# Mutating an antibody Fv against a Zf-HC2 domain-containing protein

The target is a Zf-HC2 domain-containing protein from Pseudomonadota, whose residues carry no prefix: MRLLLARHKMLRITCQHASRLLSQQEDAPLPFGKRVRLRLHLAVCDACSNVARQFAAIRLALQDWRERD

The starting Fv has heavy (H:) and light (L:) chains, each numbered sequentially: VH: EVQLVESGGDLVKPGGSLKLSCAASGFTFSDFWMSWVRQTPDKRLEWVATIDQDGSDKYYPDTVKGRFTISRDNAKNTLYLQMSSLKSEDTAMYYCTRIFTDETLGTYFANYWGQGTSVTVSS VL: NIMMTQSPSSLAVSAGEKVTMNCKSSQSLLSLFASNNDLAWYQQKPGQSPKLLIYWASYRYSGVPDRFTGSGSGTDFTLTISSVQTEDLAVYYCHQSLDLSSQTFGGGTKLEIK

Predicted starting complex, target first:
């Protein structure tokens, strides 16, 4: 179901657009429609999933650095 | 410095009740999901409960559902676990944990643990 | 419920040796949303609380020495210590968080240093 929806032409976004959304959500929550499109893209794109993991890993590292000081 | 300090562990009889507390400091408590994890005498770890930032969502395994209630008071920076209908199987060291989350990735793991509080359920 | 099986239950090695321990899940731990493995490894030294070691099966947590390597995907996961140090004496637990309502730990692997 999720993979079929991710392949639907009207819901697809590009990797460049997905990367921008990943960066934007670090500053503020995304609107529902953008969140849905982003999650569907991550389900079928390993490269963008890796970018998402990199953002989360950096956030974790910065959080730990601030709190250990 | 992040600190999680559990308290309220005790010796209780089967069928009894007990409320655990976890005092949090060194971070903005209301920004984080929190969990309870217990370690039984045979050293196995068991997840017990998870709560989101404002207490709107709570999660339990079937083994404690209906008997345990996780709660939080963000004004006091304190996490709670209300336990009732206690069984000998609930004997364990109870740890308070702070959870790193990423909702887009569906990621939840415990990167800070307290020192634990001991609960013994015995007749 | 997702069963997590660790092997071996215990082992003893000399300092400097390579150690490999395994964790097997009864279901795939690949996330439904982002194709990441919801598998973490925790280390518990004697008398201490558990500490996060590895997340997403292979990402080393801050401050964890690079001799610790996590690998695997889906149902089969491995923790490797390339050159064991005396301070690595601990019990190692794998943990799955694929479903928030059914999180489970493996039974642990106790590592002893001869």
């Amino acid at each position: 179901m999720r993979l079929l929806l991710a392949r639907h032409k009207m819901l697809r976004i590009t990797c460049q657009h997905a990367s921008r959304l990943l960066s934007q959500q670090e500053d503020a929550p995304l609107p529902f429609g953008k969140r849905v499109r982003l999650r569907l893209h991550l389900a079928v794109c390993d490269a963008c999933s890796n970018v998402a993991r990199q953002f989360a890993a950096i956030r974790l590292a910065l959080q730990d650095w601030r709190e250990r000081d | 410095e992040v600190q999680l300090v559990e308290s309220g562990g005790d010796l209780v009889k089967p069928g009894g009740s007990l409320k655990l507390s976890c005092a949090a400091s060194g971070f903005t408590f209301s920004d984080f999901w929190m969990s309870w994890v217990r370690q039984t005498p045979d050293k196995r770890l068991e997840w017990v409960a998870t709560i989101d930032q404002d207490g709107s969502d709570k999660y339990y395994p079937d083994t404690v559902k209906g008997r345990f209630t996780i709660s939080r008071d963000n004004a006091k920076n304190t996490l709670y676990l209300q336990m009732s209908s206690l069984k000998s199987e609930d004997t364990a060291m109870y740890y308070c944990t702070r959870i790193f989350t990423d909702e887009t990735l569906g990621t939840y793991f415990a990167n800070y643990w307290g020192q634990g509080t001991s609960v013994t359920v015995s007749s | 419920n997702i069963m997590m099986t660790q092997s071996p239950s215990s082992l003893a090695v000399s300092a400097g040796e390579k150690v490999t321990m395994n964790c097997k899940s009864s279901q795939s731990l690949l996330s439904l949303f982002a194709s990441n493995n919801d598998l973490a490894w925790y280390q518990q030294k004697p008398g201490q609380s558990p500490k996060l070691l590895i997340y997403w099966a292979s990402y080393r947590y801050s401050g964890v020495p690079d001799r610790f390597t996590g690998s695997g995907s889906g149902t089969d996961f491995t923790l490797t210590i390339s050159s064991v140090q005396t301070e690595d004496l601990a019990v190692y637990y794998c943990h799955q968080s694929l479903d928030l309502s059914s999180q489970t730990f493996g039974g642990g692997t106790k590592l002893e240093i001869k």

All structures and effects on binding come from prediction rather than measurement, and are presumably reasonable guesses.

1. The first mutant combines H:T104V, H:Y112Q and L:Y61K. In the starting design, our first baseline, H:Thr104 of CDR-H3 hydrogen-bonds to Gln25 and touches Leu38. Both tyrosines hydrogen-bond to Asp64, and L:Tyr61 also touches Leu60. The combination is predicted to be advantageous and becomes the baseline. H:Val104 packs against Gln25, Arg35, Leu38 and Arg39, L:Lys61 forms a salt bridge with Asp64, and H:Gln112 only grazes Glu67. Nonpolar packing and charge pairing may both contribute.

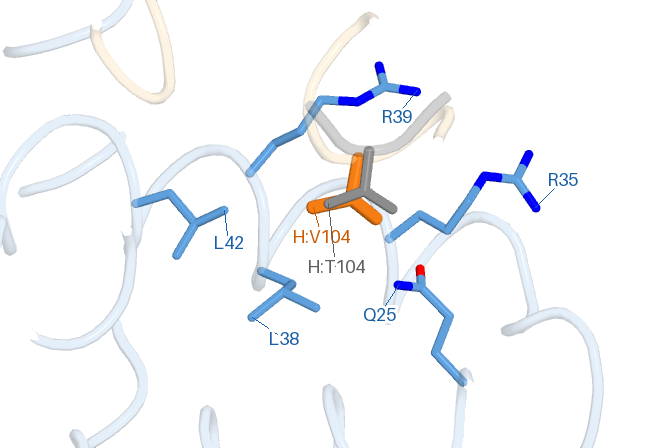
H:T104V beside Gln25, Arg35, Leu38 and Arg39, with the old side chain gray, the new one orange and target residues blue. The close-ups each come from a single predicted structure, whose polar contacts are dashed; some don't hold up in repeat predictions, and the text doesn't count them.

2. L:S35K replaces a CDR-L1 serine that just brushes Arg53. The mutation is predicted to be advantageous and is carried forward. The lysine lies near Arg2, where like charges should repel, so the contacts do not explain the gain.

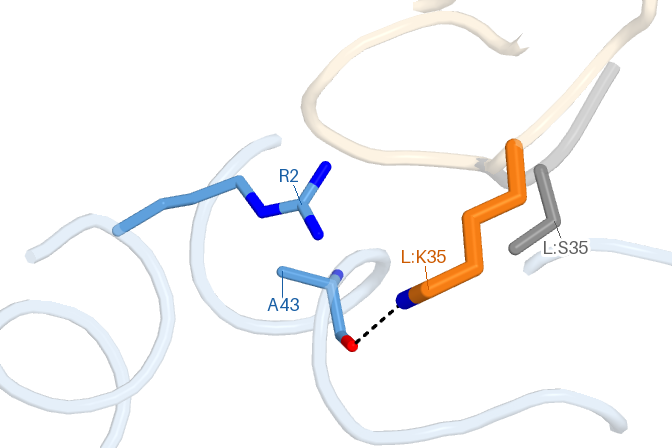
L:S35K with Arg2 and Ala43.

3. Next come H:T101S, H:D102Y and L:A34G. H:Thr101 grazes Arg59, while H:Asp102 forms a salt bridge with it and touches Ala56. L:Ala34 contacts Leu42 and makes a backbone hydrogen bond to Arg53. The set is predicted to be tolerated, and the baseline stands. H:Tyr102 hydrogen-bonds to Gln25 and Glu26 and packs against Phe55, Ala56 and Arg59, while H:Glu103 gains salt bridges to Arg35 and Arg39. Losing the aspartate's charge and the alanine's methyl group may offset these gains.

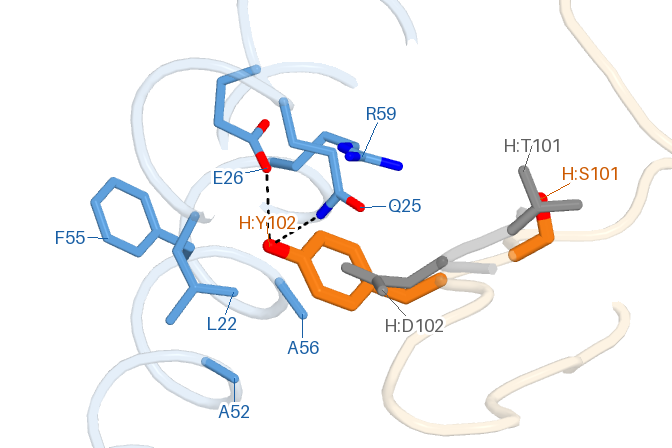
H:D102Y and H:T101S with Gln25, Glu26, Phe55, Ala56 and Arg59.

4. H:L105I alters a CDR-H3 leucine lying against Ala52 and Arg53. This exchange is predicted to be damaging and is discarded. Isoleucine touches the same residues, so the contacts offer no explanation. Its branch next to the backbone may fit the site less comfortably.

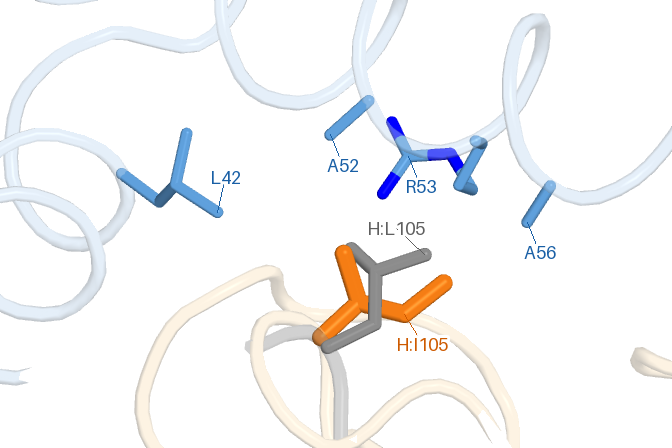
H:L105I with Leu42, Ala52, Arg53 and Ala56.

5. L:L32P, L:F33K and L:K35R all fall in CDR-L1. L:Leu32 packs and hydrogen-bonds with Arg2, L:Phe33 lies against Arg2, Arg39, Leu40 and Ala43, and L:Lys35 is near Arg2. Together they are predicted to be damaging, leaving the baseline in place. L:Arg35 finds a salt bridge with Asp46, but L:Pro32 loses Arg2 and L:Lys33 holds only a backbone hydrogen bond to Ala43. The lost packing probably outweighs the new charge pair.

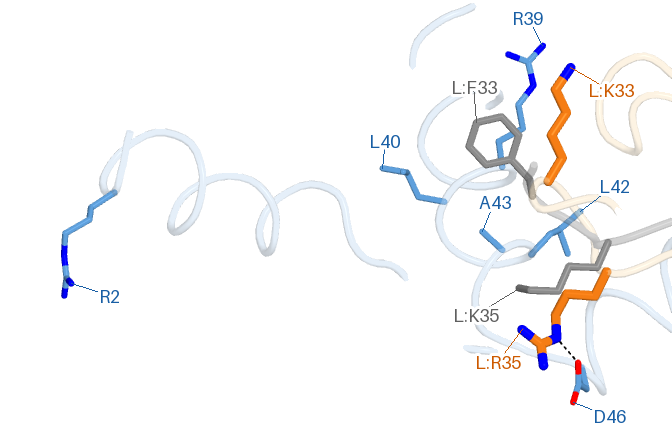
L:F33K and L:K35R with Arg2, Arg39, Leu40, Ala43 and Asp46.

6. H:F100M replaces a CDR-H3 ring that covers Ala56, Arg59 and Leu60. Methionine is predicted to be damaging here and is not kept. It still reaches Arg59 and Leu60 but loses Ala56, suggesting that a narrow, flexible chain covers this helical face less well than a flat ring.

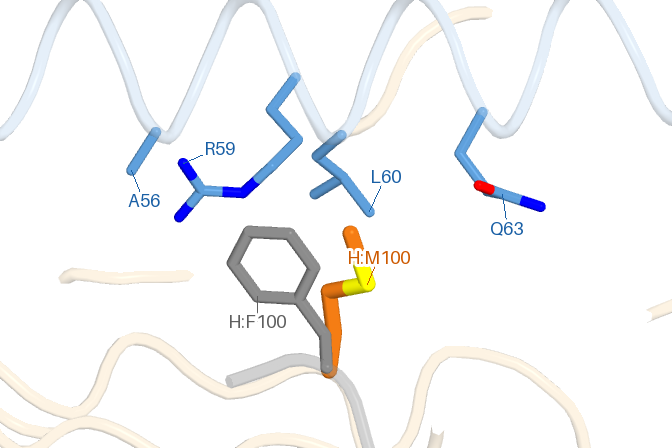
H:F100M with Ala56, Arg59, Leu60 and Gln63.

7. L:L30R changes a CDR-L1 leucine with no persistent target contact. The mutation is predicted to be tolerated, and the baseline is unchanged. Arginine finds no lasting partner either, which probably explains why its charge matters so little.

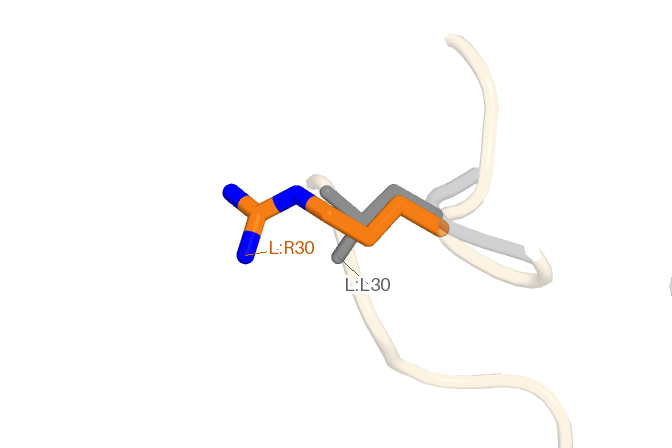
L:L30R, with no target residue near enough to draw.

8. L:S62A removes a CDR-L2 hydroxyl group from a residue that hydrogen-bonds to Asp64. Alanine is predicted to be tolerated, though it is not adopted. It only skims Ala61 and Arg68. The hydrogen bond seems dispensable, perhaps because L:Lys61 still pairs with Asp64.

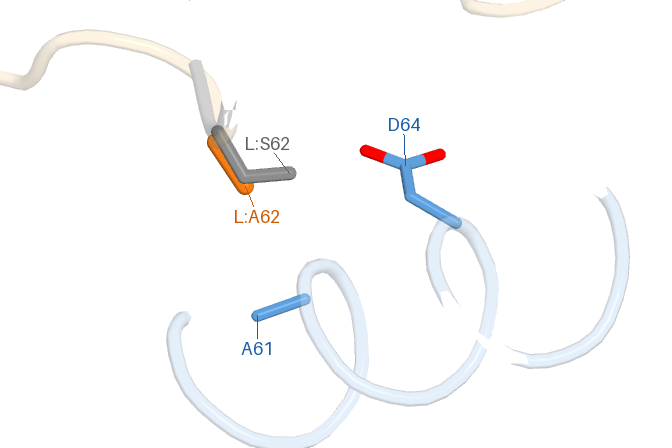
L:S62A with Ala61 and Asp64.

9. This mutant carries H:F32H, L:L32W and L:F33M. H:Phe32 of CDR-H1 rests on Gln63, L:Leu32 holds Arg2, and L:Phe33 spans Arg2, Arg39, Leu40 and Ala43. The combination is predicted to be damaging and is set aside. H:His32 hydrogen-bonds to Gln63 and L:Trp32 packs against Arg2, but L:Met33 retains only Arg39 and a backbone bond to Ala43. Reduced coverage at L:33 is a plausible cause, although it is not tested alone.

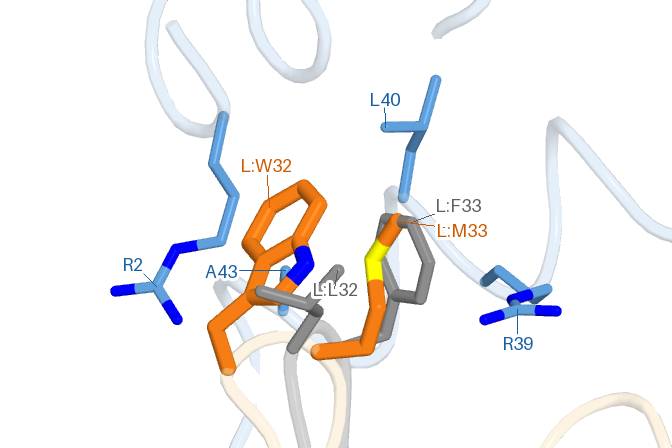
L:F33M and L:L32W with Arg2, Arg39, Leu40 and Ala43.

10. H:E103N, L:S31T and L:K61R are made together. The backbone of H:Glu103 hydrogen-bonds to Arg39, L:Ser31 grazes Arg2, and L:Lys61 touches Leu60 while pairing with Asp64. The prediction is that they are damaging, so the baseline stays. Most contacts survive, but L:Arg61 no longer packs against Leu60. Removing a negative charge near Arg35 and Arg39 may also carry a cost.

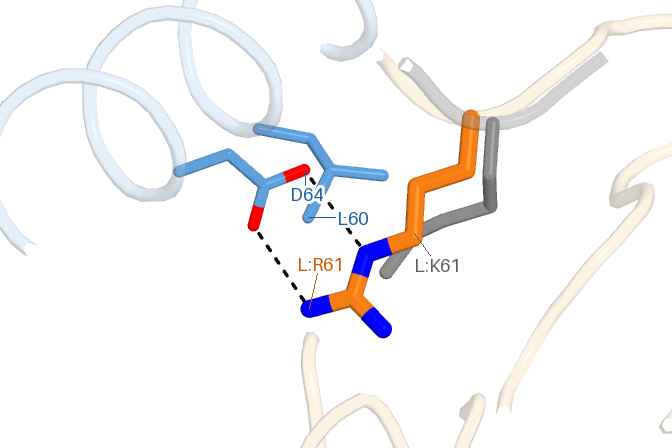
L:K61R with Leu60 and Asp64.

11. The next mutations are H:F27D, L:F33Q and L:A34L. H:Phe27 of CDR-H1 brushes Glu67, L:Phe33 covers its patch from Arg2 to Ala43, and L:Ala34 contacts Leu42 and Arg53. This set is predicted to be damaging and is dropped. H:Asp27 has no steady partner, L:Leu34 keeps the alanine's contacts, and L:Gln33 packs only against Arg2. A polar amide probably replaces the ring poorly beside Leu40 and Ala43, though the other mutations may contribute.

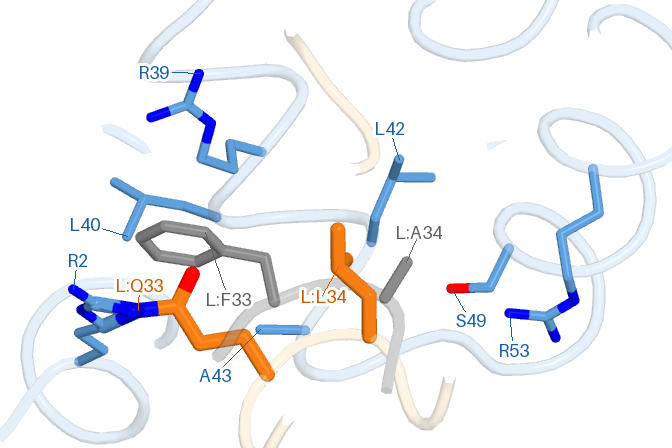
L:F33Q and L:A34L with Arg2, Arg39, Leu40, Leu42, Ala43 and Arg53.

12. H:T101S and H:D102Y return, now with H:G106E. H:Thr101 grazes Arg59, H:Asp102 pairs with Arg59 and touches Ala56, and H:Gly106 has no steady contact. The mutant is predicted to be advantageous and becomes the baseline. H:Tyr102 hydrogen-bonds to Gln25 and Glu26 and packs against Glu26, Ala56 and Arg59, so its ring and hydroxyl both find partners. H:Glu103 gains a salt bridge to Arg39, while H:Glu106 makes no lasting contact. The difference from mutant 3 could reflect keeping L:Ala34, adding H:Glu106 against a positively charged target, or both.

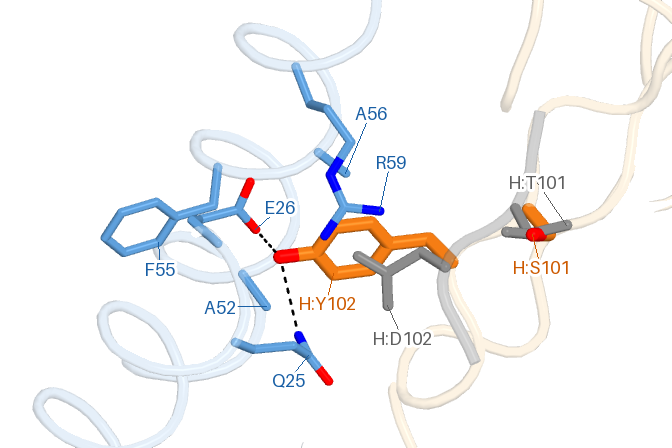
H:D102Y and H:T101S with Gln25, Glu26, Ala56 and Arg59.

13. H:N111W is combined with L:L32D and L:A34M. In the baseline, H:Asn111 of CDR-H3 hydrogen-bonds to Asp64, L:Leu32 touches Arg2, and L:Ala34 contacts Leu42 and Arg53. These mutations are predicted to be severely damaging and are rejected. No reliable binding arrangement emerges, so new contacts cannot be read. Crowding by tryptophan or methionine is only a conjecture.

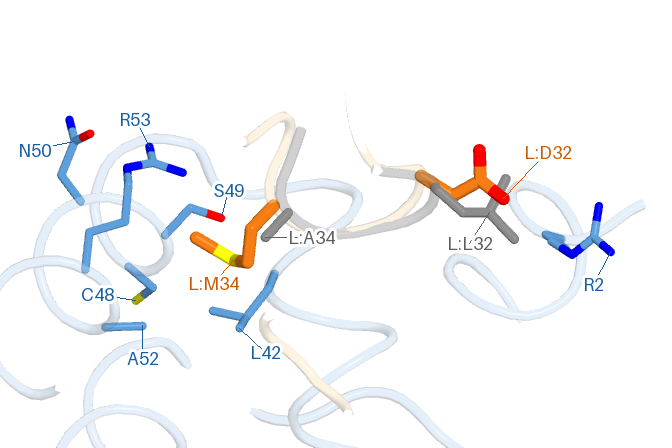
L:A34M and L:L32D laid onto the baseline's pose, with Arg2, Leu42, Ser49 and Arg53.

14. Here the mutations are H:F27I, H:F100L and L:Y59R. H:Phe100 now covers Ala56, Arg59, Leu60 and Gln63, whereas H:Phe27 only brushes Glu67 and L:Tyr59 of CDR-L2 only brushes Arg53. The result is predicted to be strongly damaging, and the baseline holds. H:Leu100 retains just Leu60, the other new residues remain marginal, and H:Asn111 and L:Lys61 lose their bonds to Asp64. As in mutant 6, losing the ring is a likely contributor.

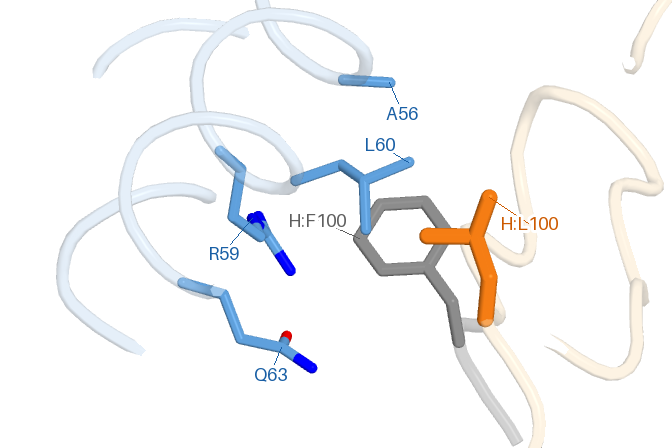
H:F100L with Ala56, Arg59, Leu60 and Gln63.

15. L:L32I changes the CDR-L1 leucine that rests against Arg2. Isoleucine is predicted to be tolerated, and the baseline keeps leucine. The new residue has no steady target contact, suggesting that this packing against Arg2 contributes little.

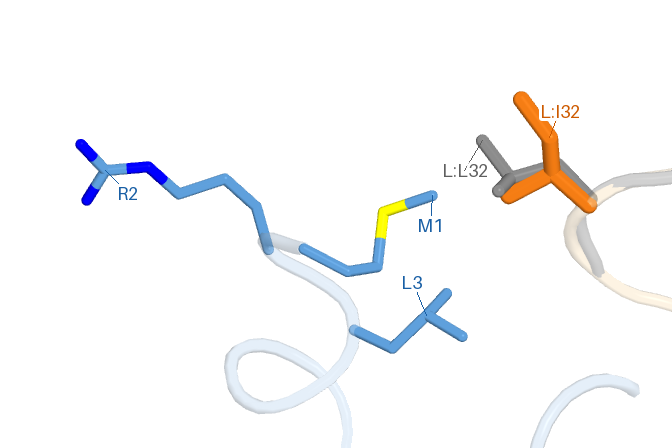
L:L32I with Met1, Arg2 and Leu3.

16. H:F100R, H:L105D and H:F109Y all lie in CDR-H3. H:Phe100 spans Ala56 to Gln63, H:Leu105 touches Ala52 and Arg53, and H:Phe109 rests on Leu60. The mutant is predicted to be severely damaging and is discarded. The complex cannot be modelled with confidence. Placing charges where nonpolar side chains had packed is a plausible cause, particularly arginine beside Arg59.

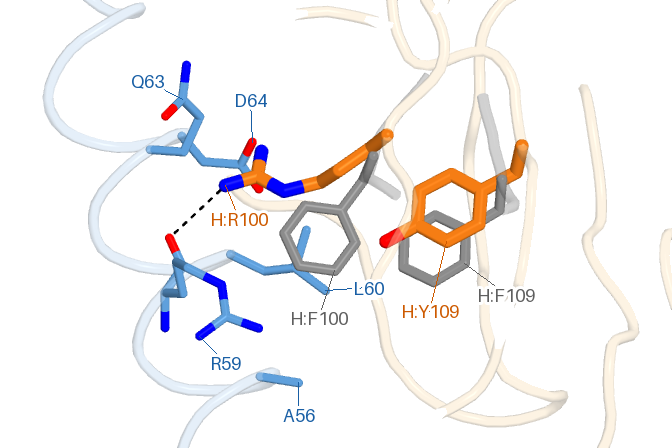
H:F100R and H:F109Y with Ala56, Arg59, Leu60, Gln63 and Asp64.

17. H:F27Q, H:L105I and L:Y55Q are tested together. H:Phe27 grazes Glu67, H:Leu105 contacts Ala52 and Arg53, and the framework residue L:Tyr55 packs against Leu60. They are predicted to be damaging, and none is retained. H:Gln27 has no steady contact, while H:Ile105 and L:Gln55 keep the old partners. L:Trp56 shifts from Arg53 toward Ala57, and H:Glu103 loses its salt bridge to Arg39. H:L105I was unfavorable alone and may account for some of the loss.

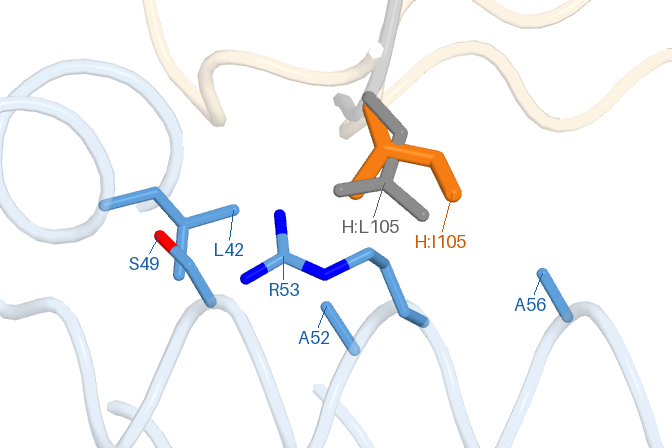
H:L105I with Leu42, Ala52, Arg53 and Ala56.

The best design is mutant 12, which carries H:T101S, H:D102Y, H:T104V, H:G106E, H:Y112Q, L:S35K and L:Y61K. It has a confidently modelled interface and is predicted to bind far better than the starting design.

Its sequence is: VH: EVQLVESGGDLVKPGGSLKLSCAASGFTFSDFWMSWVRQTPDKRLEWVATIDQDGSDKYYPDTVKGRFTISRDNAKNTLYLQMSSLKSEDTAMYYCTRIFSYEVLETYFANQWGQGTSVTVSS VL: NIMMTQSPSSLAVSAGEKVTMNCKSSQSLLSLFAKNNDLAWYQQKPGQSPKLLIYWASYRKSGVPDRFTGSGSGTDFTLTISSVQTEDLAVYYCHQSLDLSSQTFGGGTKLEIK

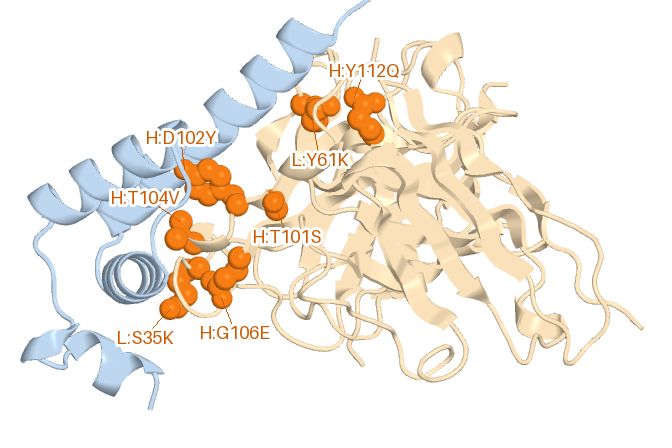
The final complex, with the target pale blue, the binder pale orange and side chains that differ from the start as orange spheres.

For this target, the predictions favor nonpolar and aromatic packing along the helical face from Ala52 to Gln63. The clearest preferences, each tested alone, are phenylalanine at H:100, over Ala56, Arg59 and Leu60, and leucine at H:105, against Ala52 and Arg53. H:Phe109, L:Tyr55 and L:Trp56 complete that surface. A neighboring patch around Leu38, Arg39, Leu40, Leu42 and Ala43 appears to suit valine at H:104, phenylalanine at L:33 and alanine at L:34, although these were changed only in combinations.

Around this packing, the favored design places tyrosine at H:102 to reach Gln25 and Glu26, and matches charges: H:Glu103 with Arg35 and Arg39, L:Lys61 with Asp64, and H:Arg98 with Glu67. Lysine at L:35 is also favored, for reasons the contacts do not show, while L:30, L:32 and L:62 each accept a substitution with little effect. The predictions argue against giving up the rings at H:100 and L:33, against isoleucine at H:105 and, less certainly, against putting charges into the nonpolar contacts or enlarging H:111 and L:34.